# A helical minibinder at the strands and loops of ribosomal protein uL24c

The starting design is a 72-residue helical minibinder set against the large ribosomal subunit protein uL24c of *Cyanidium caldarium*. All structures here are predicted, and every judgement of binding is computed from them, not measured.

Target sequence: MINVRVINKKRRIQKYKVSVKSGDTIKVISGKYKNIVAKVLRVLKYSNEIIVKGVNIKIKHIKPVRDNEMGSLKSLEFPINISKVVLLESRKKE

Starting design: SDLDEMLSLFMSPEAARMMRRFIEDVIRNAGDDLERYRAIARRYLDDVRRNASPEDIELFEYFVDQIEEQYQ

Co-folded model of the target and the binder:
């Protein structure tokens, strides 16, 4: 009777173990941004993604119809999956 | 519309709608006033933190921080 390996393909609703942190320098190794070297802005541990300066920018601007200067957003970096990058350099100590 | 649809690629539909409402509220009511921005942001963050998934909270917080930096 062999019950040793019951299971394991199921429980995965977990926080991912992410090997990079904010401020690290990474290189994008696949996709549209391949070969770009940039710093990590934020790590999203629950989705296994990171946000990288200058990469995956969306939301160029939101302006009032009348050209008012108030409150318009310009652009923000959006997440990419951490599998698309490799770490080049950890951030320096403060 | 297009903003909601794009945000839904990265967050739940409900969180995407909340993010859009937040952006519109900021544009309409904060202008260039950082303290009003922070008041609006606190209200939306409180709601999101109580009601949204951890994934949505992470991304919402990132956007709030990035927009705050634009007030510098």
């Amino acid at each position: 009777m062999i019950n040793v390996r019951v299971i394991n393909k199921k429980r995965r609703i977990q926080k991912y173990k992410v090997s990079v942190k904010s401020g690290d320098t990474i290189k994008v190794i696949s996709g549209k941004y391949k070969n770009i070297v940039a710093k990590v802005l934020r790590v999203l541990k629950y989705s296994n993604e990171i946000i990288v300066k200058g990469v995956n920018i969306k939301i160029k601007h939101i302006k009032p119809v009348r050209d008012n200067e108030m409150g318009s957003l310009k652009s923000l970096e959006f997440p990419i999956n951490i599998s698309k990058v490799v770490l080049l350099e950890s951030r320096k100590k403060e | 519309s297009d903003l909601d649809e794009m945000l839904s690629l990265f967050m739940s539909p409900e969180a995407a709608r909340m993010m859009r409402r937040f952006i519109e509220d900021v544009i309409r009511n904060a202008g260039d006033d950082l303290e009003r921005y922070r008041a609006i942001a606190r209200r939306y963050l409180d709601d999101v933190r109580r009601n949204a998934s951890p994934e949505d909270i992470e991304l919402f917080e990132y956007f709030v921080d990035q927009i705050e930096e634009q007030y510098q």

Binder helix 1 lays L3, M6, L7 and F10 across target loop residues K58, I59, I62, F78 and P79, while helix 2 contributes I27. Along helix 4, binder E58 hydrogen-bonds to the target backbone at K45 and Y46, and binder Y62 does so at E77. Binder F63 meets target L76 and F78, and binder D65 forms a salt bridge with target R42. Each mutant edits the binder of the current lead, the best design so far.

## Helix 1 and the end of helix 4

F10Y adds a hydroxyl to a ring that rests on target K58, F78 and P79. Predicted affinity increases, and the mutant becomes the current lead. The tyrosine keeps those contacts and hydrogen-bonds to target N56, which probably explains the gain.

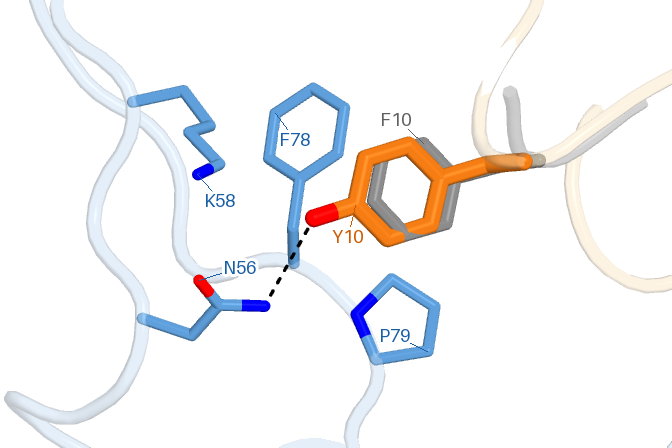
F10Y beside target N56, K58, F78 and P79, with the old side chain gray, the new one orange and target residues blue. Each close-up shows one of several predicted models, with close polar atoms joined by dashes; the discussion ignores those that don't recur across predictions.

R28V replaces a helix 2 arginine with no stable target contact, and Q70L a helix 4 glutamine that grazes target L73. The pair decreases predicted affinity. V28 brushes target V65, L70 brushes target I62 and K74, and the binder shifts. Its Y10 now bonds to target K58 instead of N56, a possible cost that cannot be assigned to either edit.

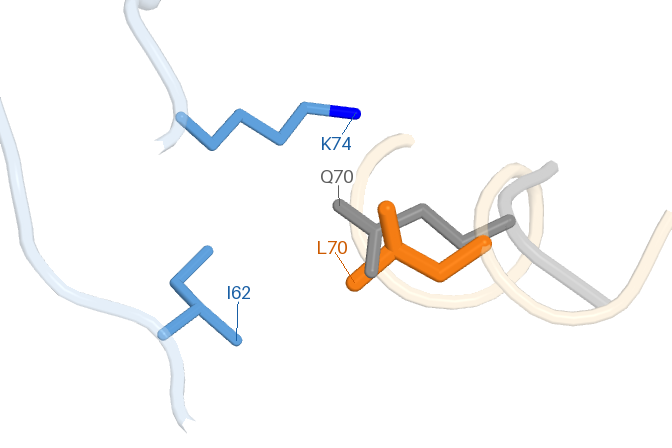
Q70L near target I62 and K74, with the old binder superposed on the new pose.

M6A shortens a helix 1 side chain lying against target K58 and F78, while V48A alters helix 3 away from the interface. Predicted affinity decreases. A6 reaches the same partners, so the contacts give no clear explanation; thinner hydrophobic packing, at the interface or within the binder, is possible.

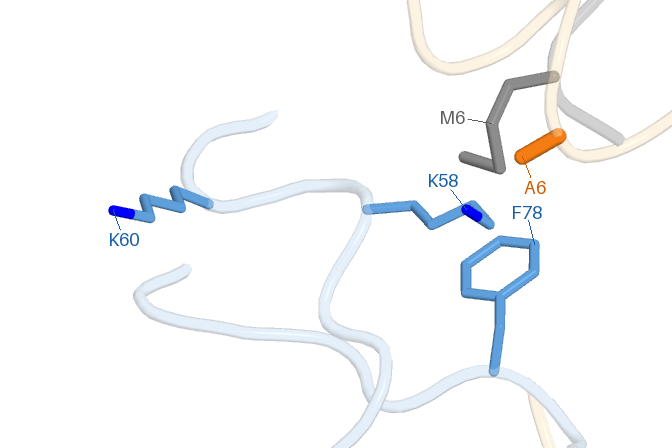
M6A with target K58, K60 and F78.

M6S removes the same methionine from target K58 and F78, and Q70L replaces the glutamine beside target L73. Predicted affinity is essentially unchanged, and the current lead stays. In a shifted pose, S6 touches target F78, L70 meets target I62, and helix 2 gains contacts with target K63 and P64. These may compensate for the smaller side chain at position 6.

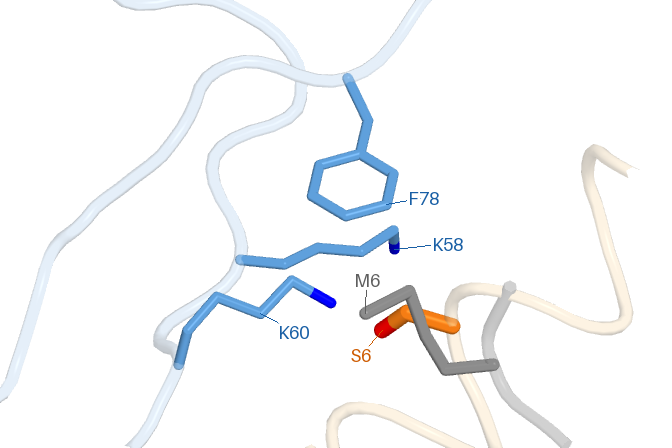
M6S with target K58, K60 and F78.

## Helix 2 and the surface from target L76 to P79

I27L reshapes a helix 2 residue that contacts target I62, and Q66A trims a helix 4 residue lying on target L76. Together they increase predicted affinity, and both join Y10 in the current lead. L27 skims target I62 and the stretch from M70 to L73, while A66 only grazes target L76. Such light contacts do not explain the gain, although both new residues generally favor helices.

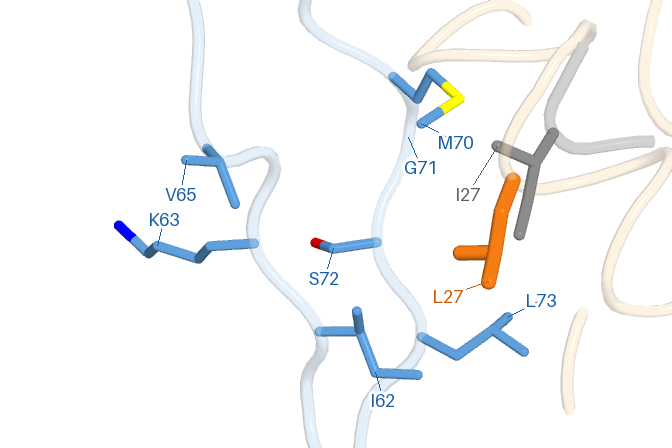
I27L among target I62, K63, V65 and M70 to L73.

Y10N and L59Q put polar amides at two positions touching target P79; the tyrosine also engages target N56, K58 and F78. Predicted affinity decreases sharply, and the binder cannot be placed reliably. Stripping hydrophobic surface from helices 1 and 4 at once probably undermines this patch, though each edit's share is unknown.

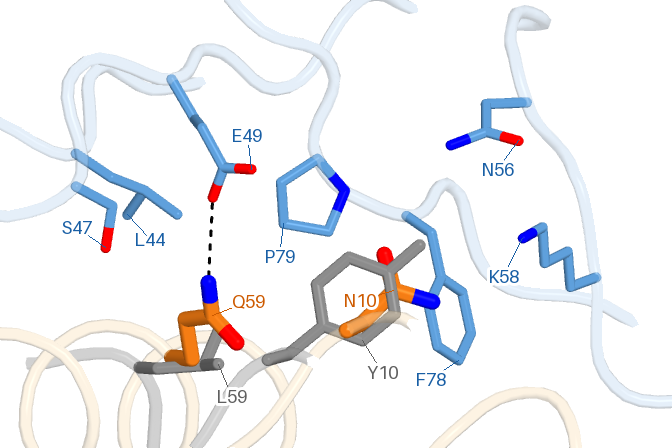
Y10N and L59Q with target residues including N56, K58, F78 and P79.

E24D in helix 2 and D46A in helix 3 alter acidic residues that have no persistent target partner. Predicted affinity holds about level, and neither edit is kept. The new residues also stay off the interface, which may explain the tolerance, although contacts with target K60 and H61 appear elsewhere.

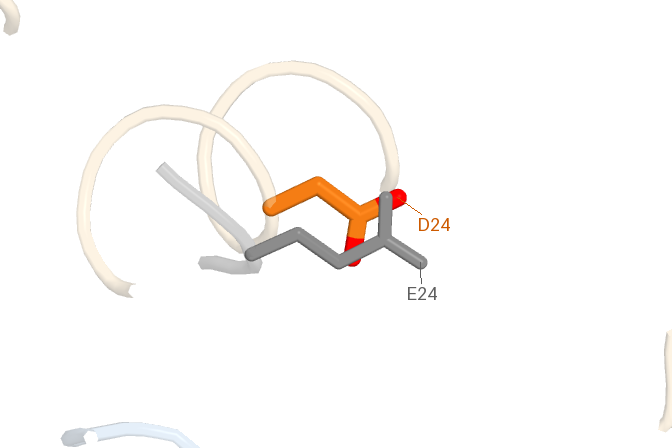
E24D, with no target residue near enough to draw.

## The aromatic residues and the target backbone

Y10F removes the hydroxyl that bonds to target N56. Predicted affinity probably decreases, so the tyrosine stays. The ring still lies against target K58, F78 and P79, which again suggests that the hydrogen bond is the tyrosine's advantage.

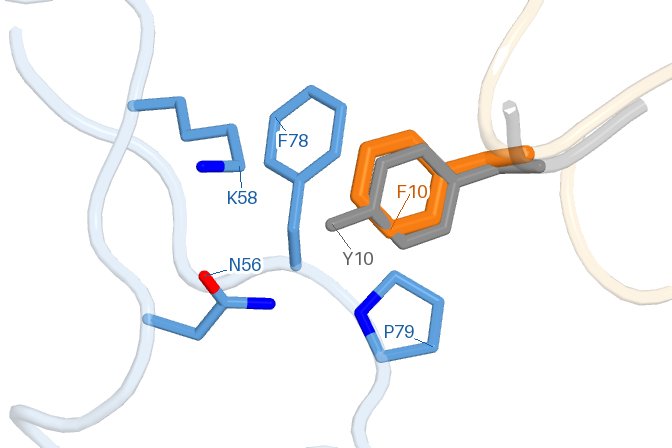
Y10F with target N56, K58, F78 and P79.

The next mutant combines Y10F with E58N in helix 4, where the glutamate contacts target L44 and Y46 and bonds to the backbone from K45 to S47. The result is a decrease in predicted affinity. F10 lacks the bond to target N56, and N58 turns to target R42 and the V43 backbone. A shorter, neutral amide may suit the loop's backbone NH groups less well than a carboxylate, but Y10F could account for some or all of the loss.

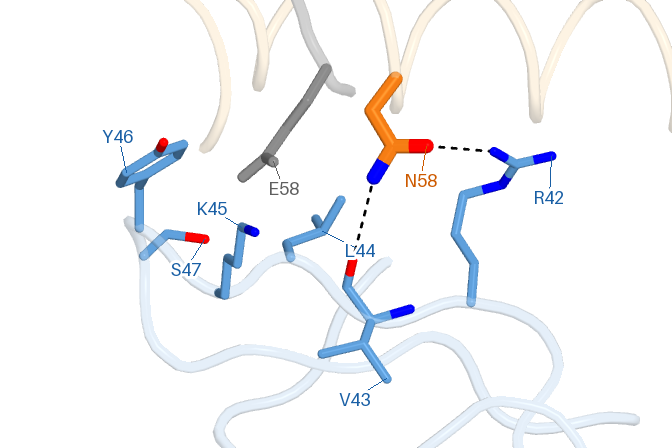
E58N alongside target residues R42 to S47.

Y62L replaces a helix 4 tyrosine that covers target strand residues R42 and I51 and bonds to the E77 backbone. A large decrease in predicted affinity follows, with no dependable binding pose. Leucine offers neither the flat ring nor the hydroxyl, and leaving their interactions unreplaced may be the cause.

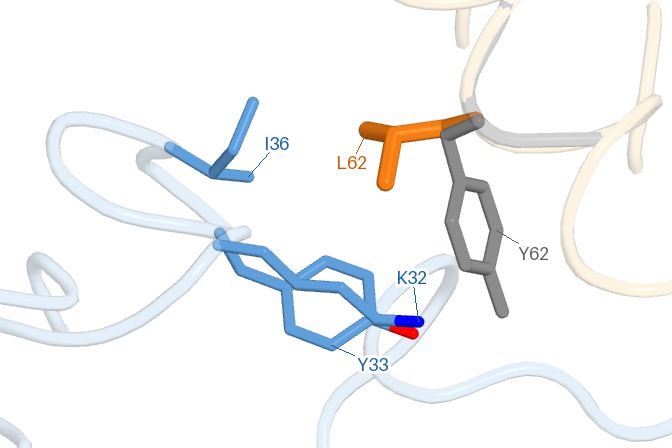
Y62L with target K32, Y33 and I36, the old binder superposed on the new pose.

I23F enlarges a helix 2 residue touching target L73, and F63Y adds a hydroxyl to the helix 4 ring on target L76 and F78. This mutant's predicted affinity decreases. F23 meets target I59, I62 and L76, while Y63 keeps its neighbours and bonds to the target E77 backbone. However, binder E58 loses its bonds to target Y46 and S47, and binder D32 approaches the like-charged target E69, which may outweigh the gains.

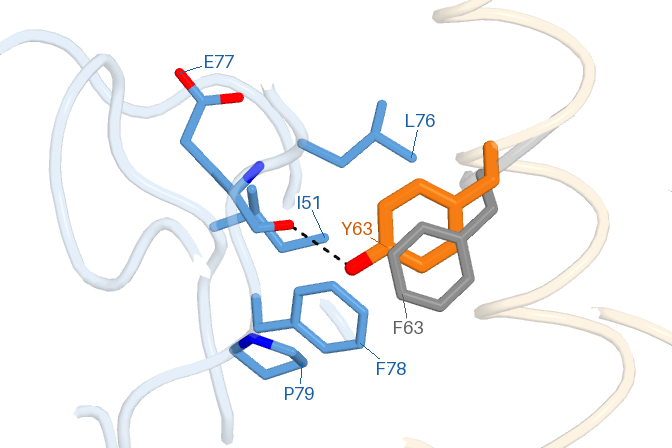
F63Y with target I51 and L76 to P79.

F63Y alone changes the ring on target L76 and F78 while leaving binder I23 intact. Predicted affinity decreases steeply, and no pose is reliable. A hydroxyl may be hard to accommodate in this hydrophobic site; I23F appears to soften the penalty in the double mutant.

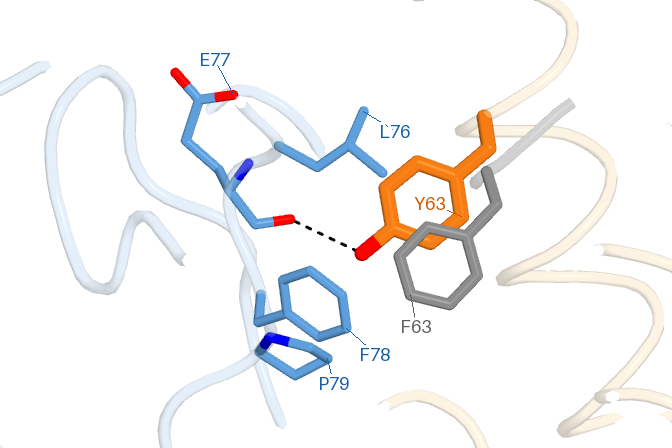
F63Y with target L76, E77, F78 and P79.

## Along helix 4 and its flanks

L27I restores isoleucine where leucine skims target I62 and M70 to L73, and E55L replaces a helix 4 glutamate against target Y46. Predicted affinity scarcely moves, leaving the current lead in place. I27 contacts target I62, P64 and V65, and L55 contacts target Y46 and S47. Both sites seem to accept these aliphatic residues, unless opposing effects cancel.

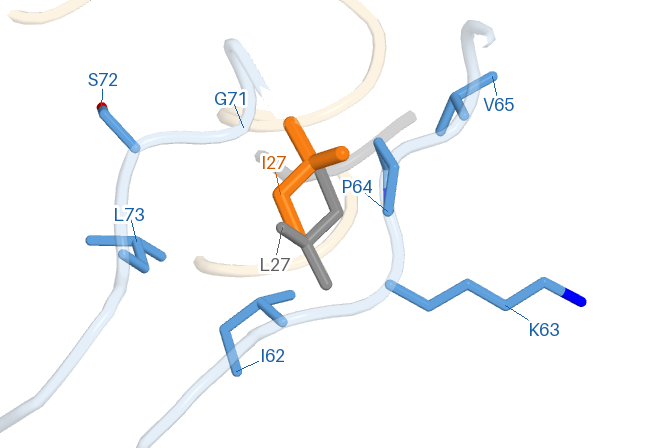
L27I between target I62 to V65 and G71 to L73.

Y62A removes the tyrosine that engages target R42, I51 and E77, while A66Q lengthens the residue grazing target L76. There is little change in predicted affinity, and the pair is not retained. A62 touches only target R42, but Q66 lies along target L76 and E77 and bonds to the E77 backbone. The contrast with Y62L suggests that glutamine takes over the tyrosine's bond, although Y62A is not tested alone.

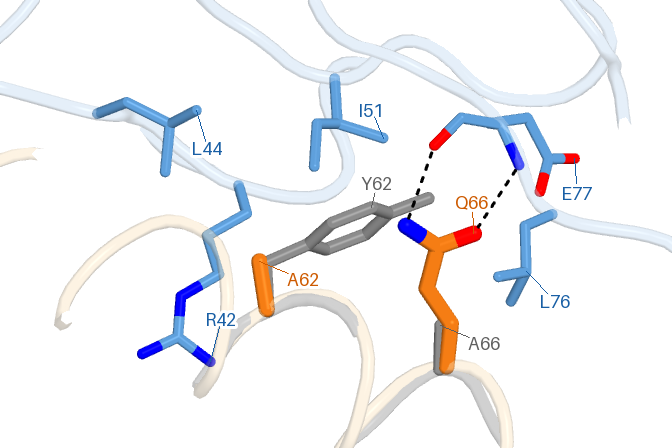
Y62A and A66Q with target R42, L44, I51, L76 and E77, the old binder superposed on the new pose.

Q70E puts a charge on a residue that, in the current lead, contacts target K74 and bonds to its backbone. Predicted affinity decreases. E70 forms a salt bridge with that lysine but loses the backbone bond. Glutamate lacks the amide's hydrogen-bond donor, and the ion pair may not repay its loss.

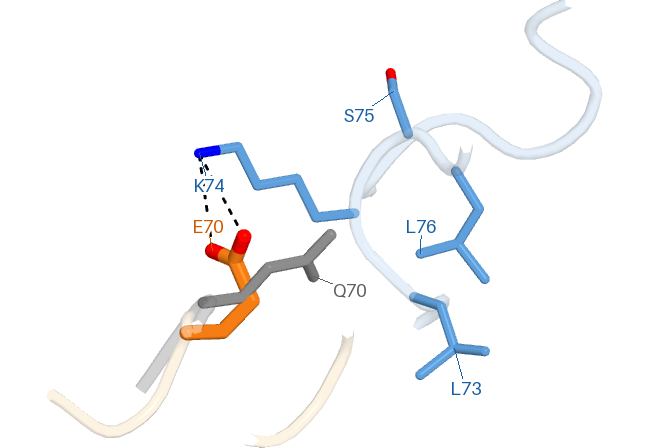
Q70E with target L73, K74, S75 and L76.

L9E makes a helix 1 residue with no lasting target contact acidic, and E55A trims the glutamate against target Y46. Predicted affinity increases, and both edits enter the current lead. E9 stays off the interface and A55 still meets target Y46. Binder L27 settles against target I62, while binder E58 gains contact with target K45 and loses its bond to S47. Relocating a negative charge might suit this lysine-rich target, but neither edit is isolated.

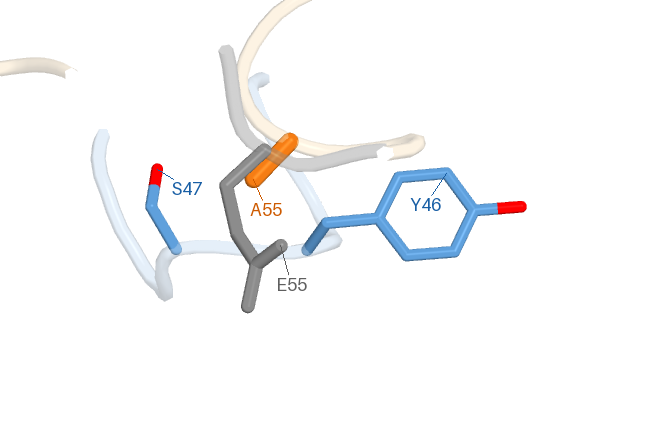
E55A with target Y46 and S47.

## The whole interface

The best design carries L9E, F10Y, I27L, E55A and Q66A. Its predicted affinity is far higher than that of the start, and its interface is modelled with moderate confidence.

Final design: SDLDEMLSEYMSPEAARMMRRFIEDVLRNAGDDLERYRAIARRYLDDVRRNASPADIELFEYFVDAIEEQYQ

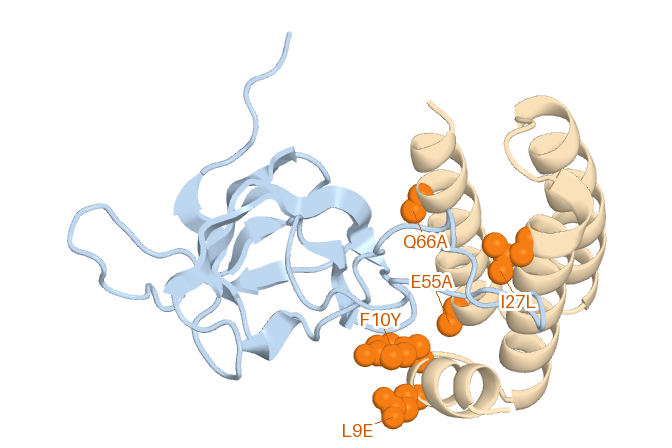
The final complex, with the target pale blue, the binder pale orange and side chains that differ from the start as orange spheres.

The predictions favor a hydrophobic patch over target F78 and P79, built from binder M6, L7, Y10, L59 and F63. Position 10 prefers tyrosine, whose hydroxyl reaches target N56, whereas position 63 prefers phenylalanine. Aliphatic residues at binder positions 23, 27 and 67 cover target I62 and L73, and alanine suffices at binder 55 and, with Y62 present, at 66.

Around this patch, the predictions favor hydrogen bonds to the target backbone: from binder E58 to target K45 and Y46, from binder Q70 to target K74 and S75, and from binder Y62, or perhaps Q66 instead, to target E77. The salt bridge from binder D65 to target R42 persists but is untested. The changes to avoid are small polar residues at 10 and 59 together, leucine at 62, a hydroxyl at 63, and trading the backbone bond at 70 for a salt bridge.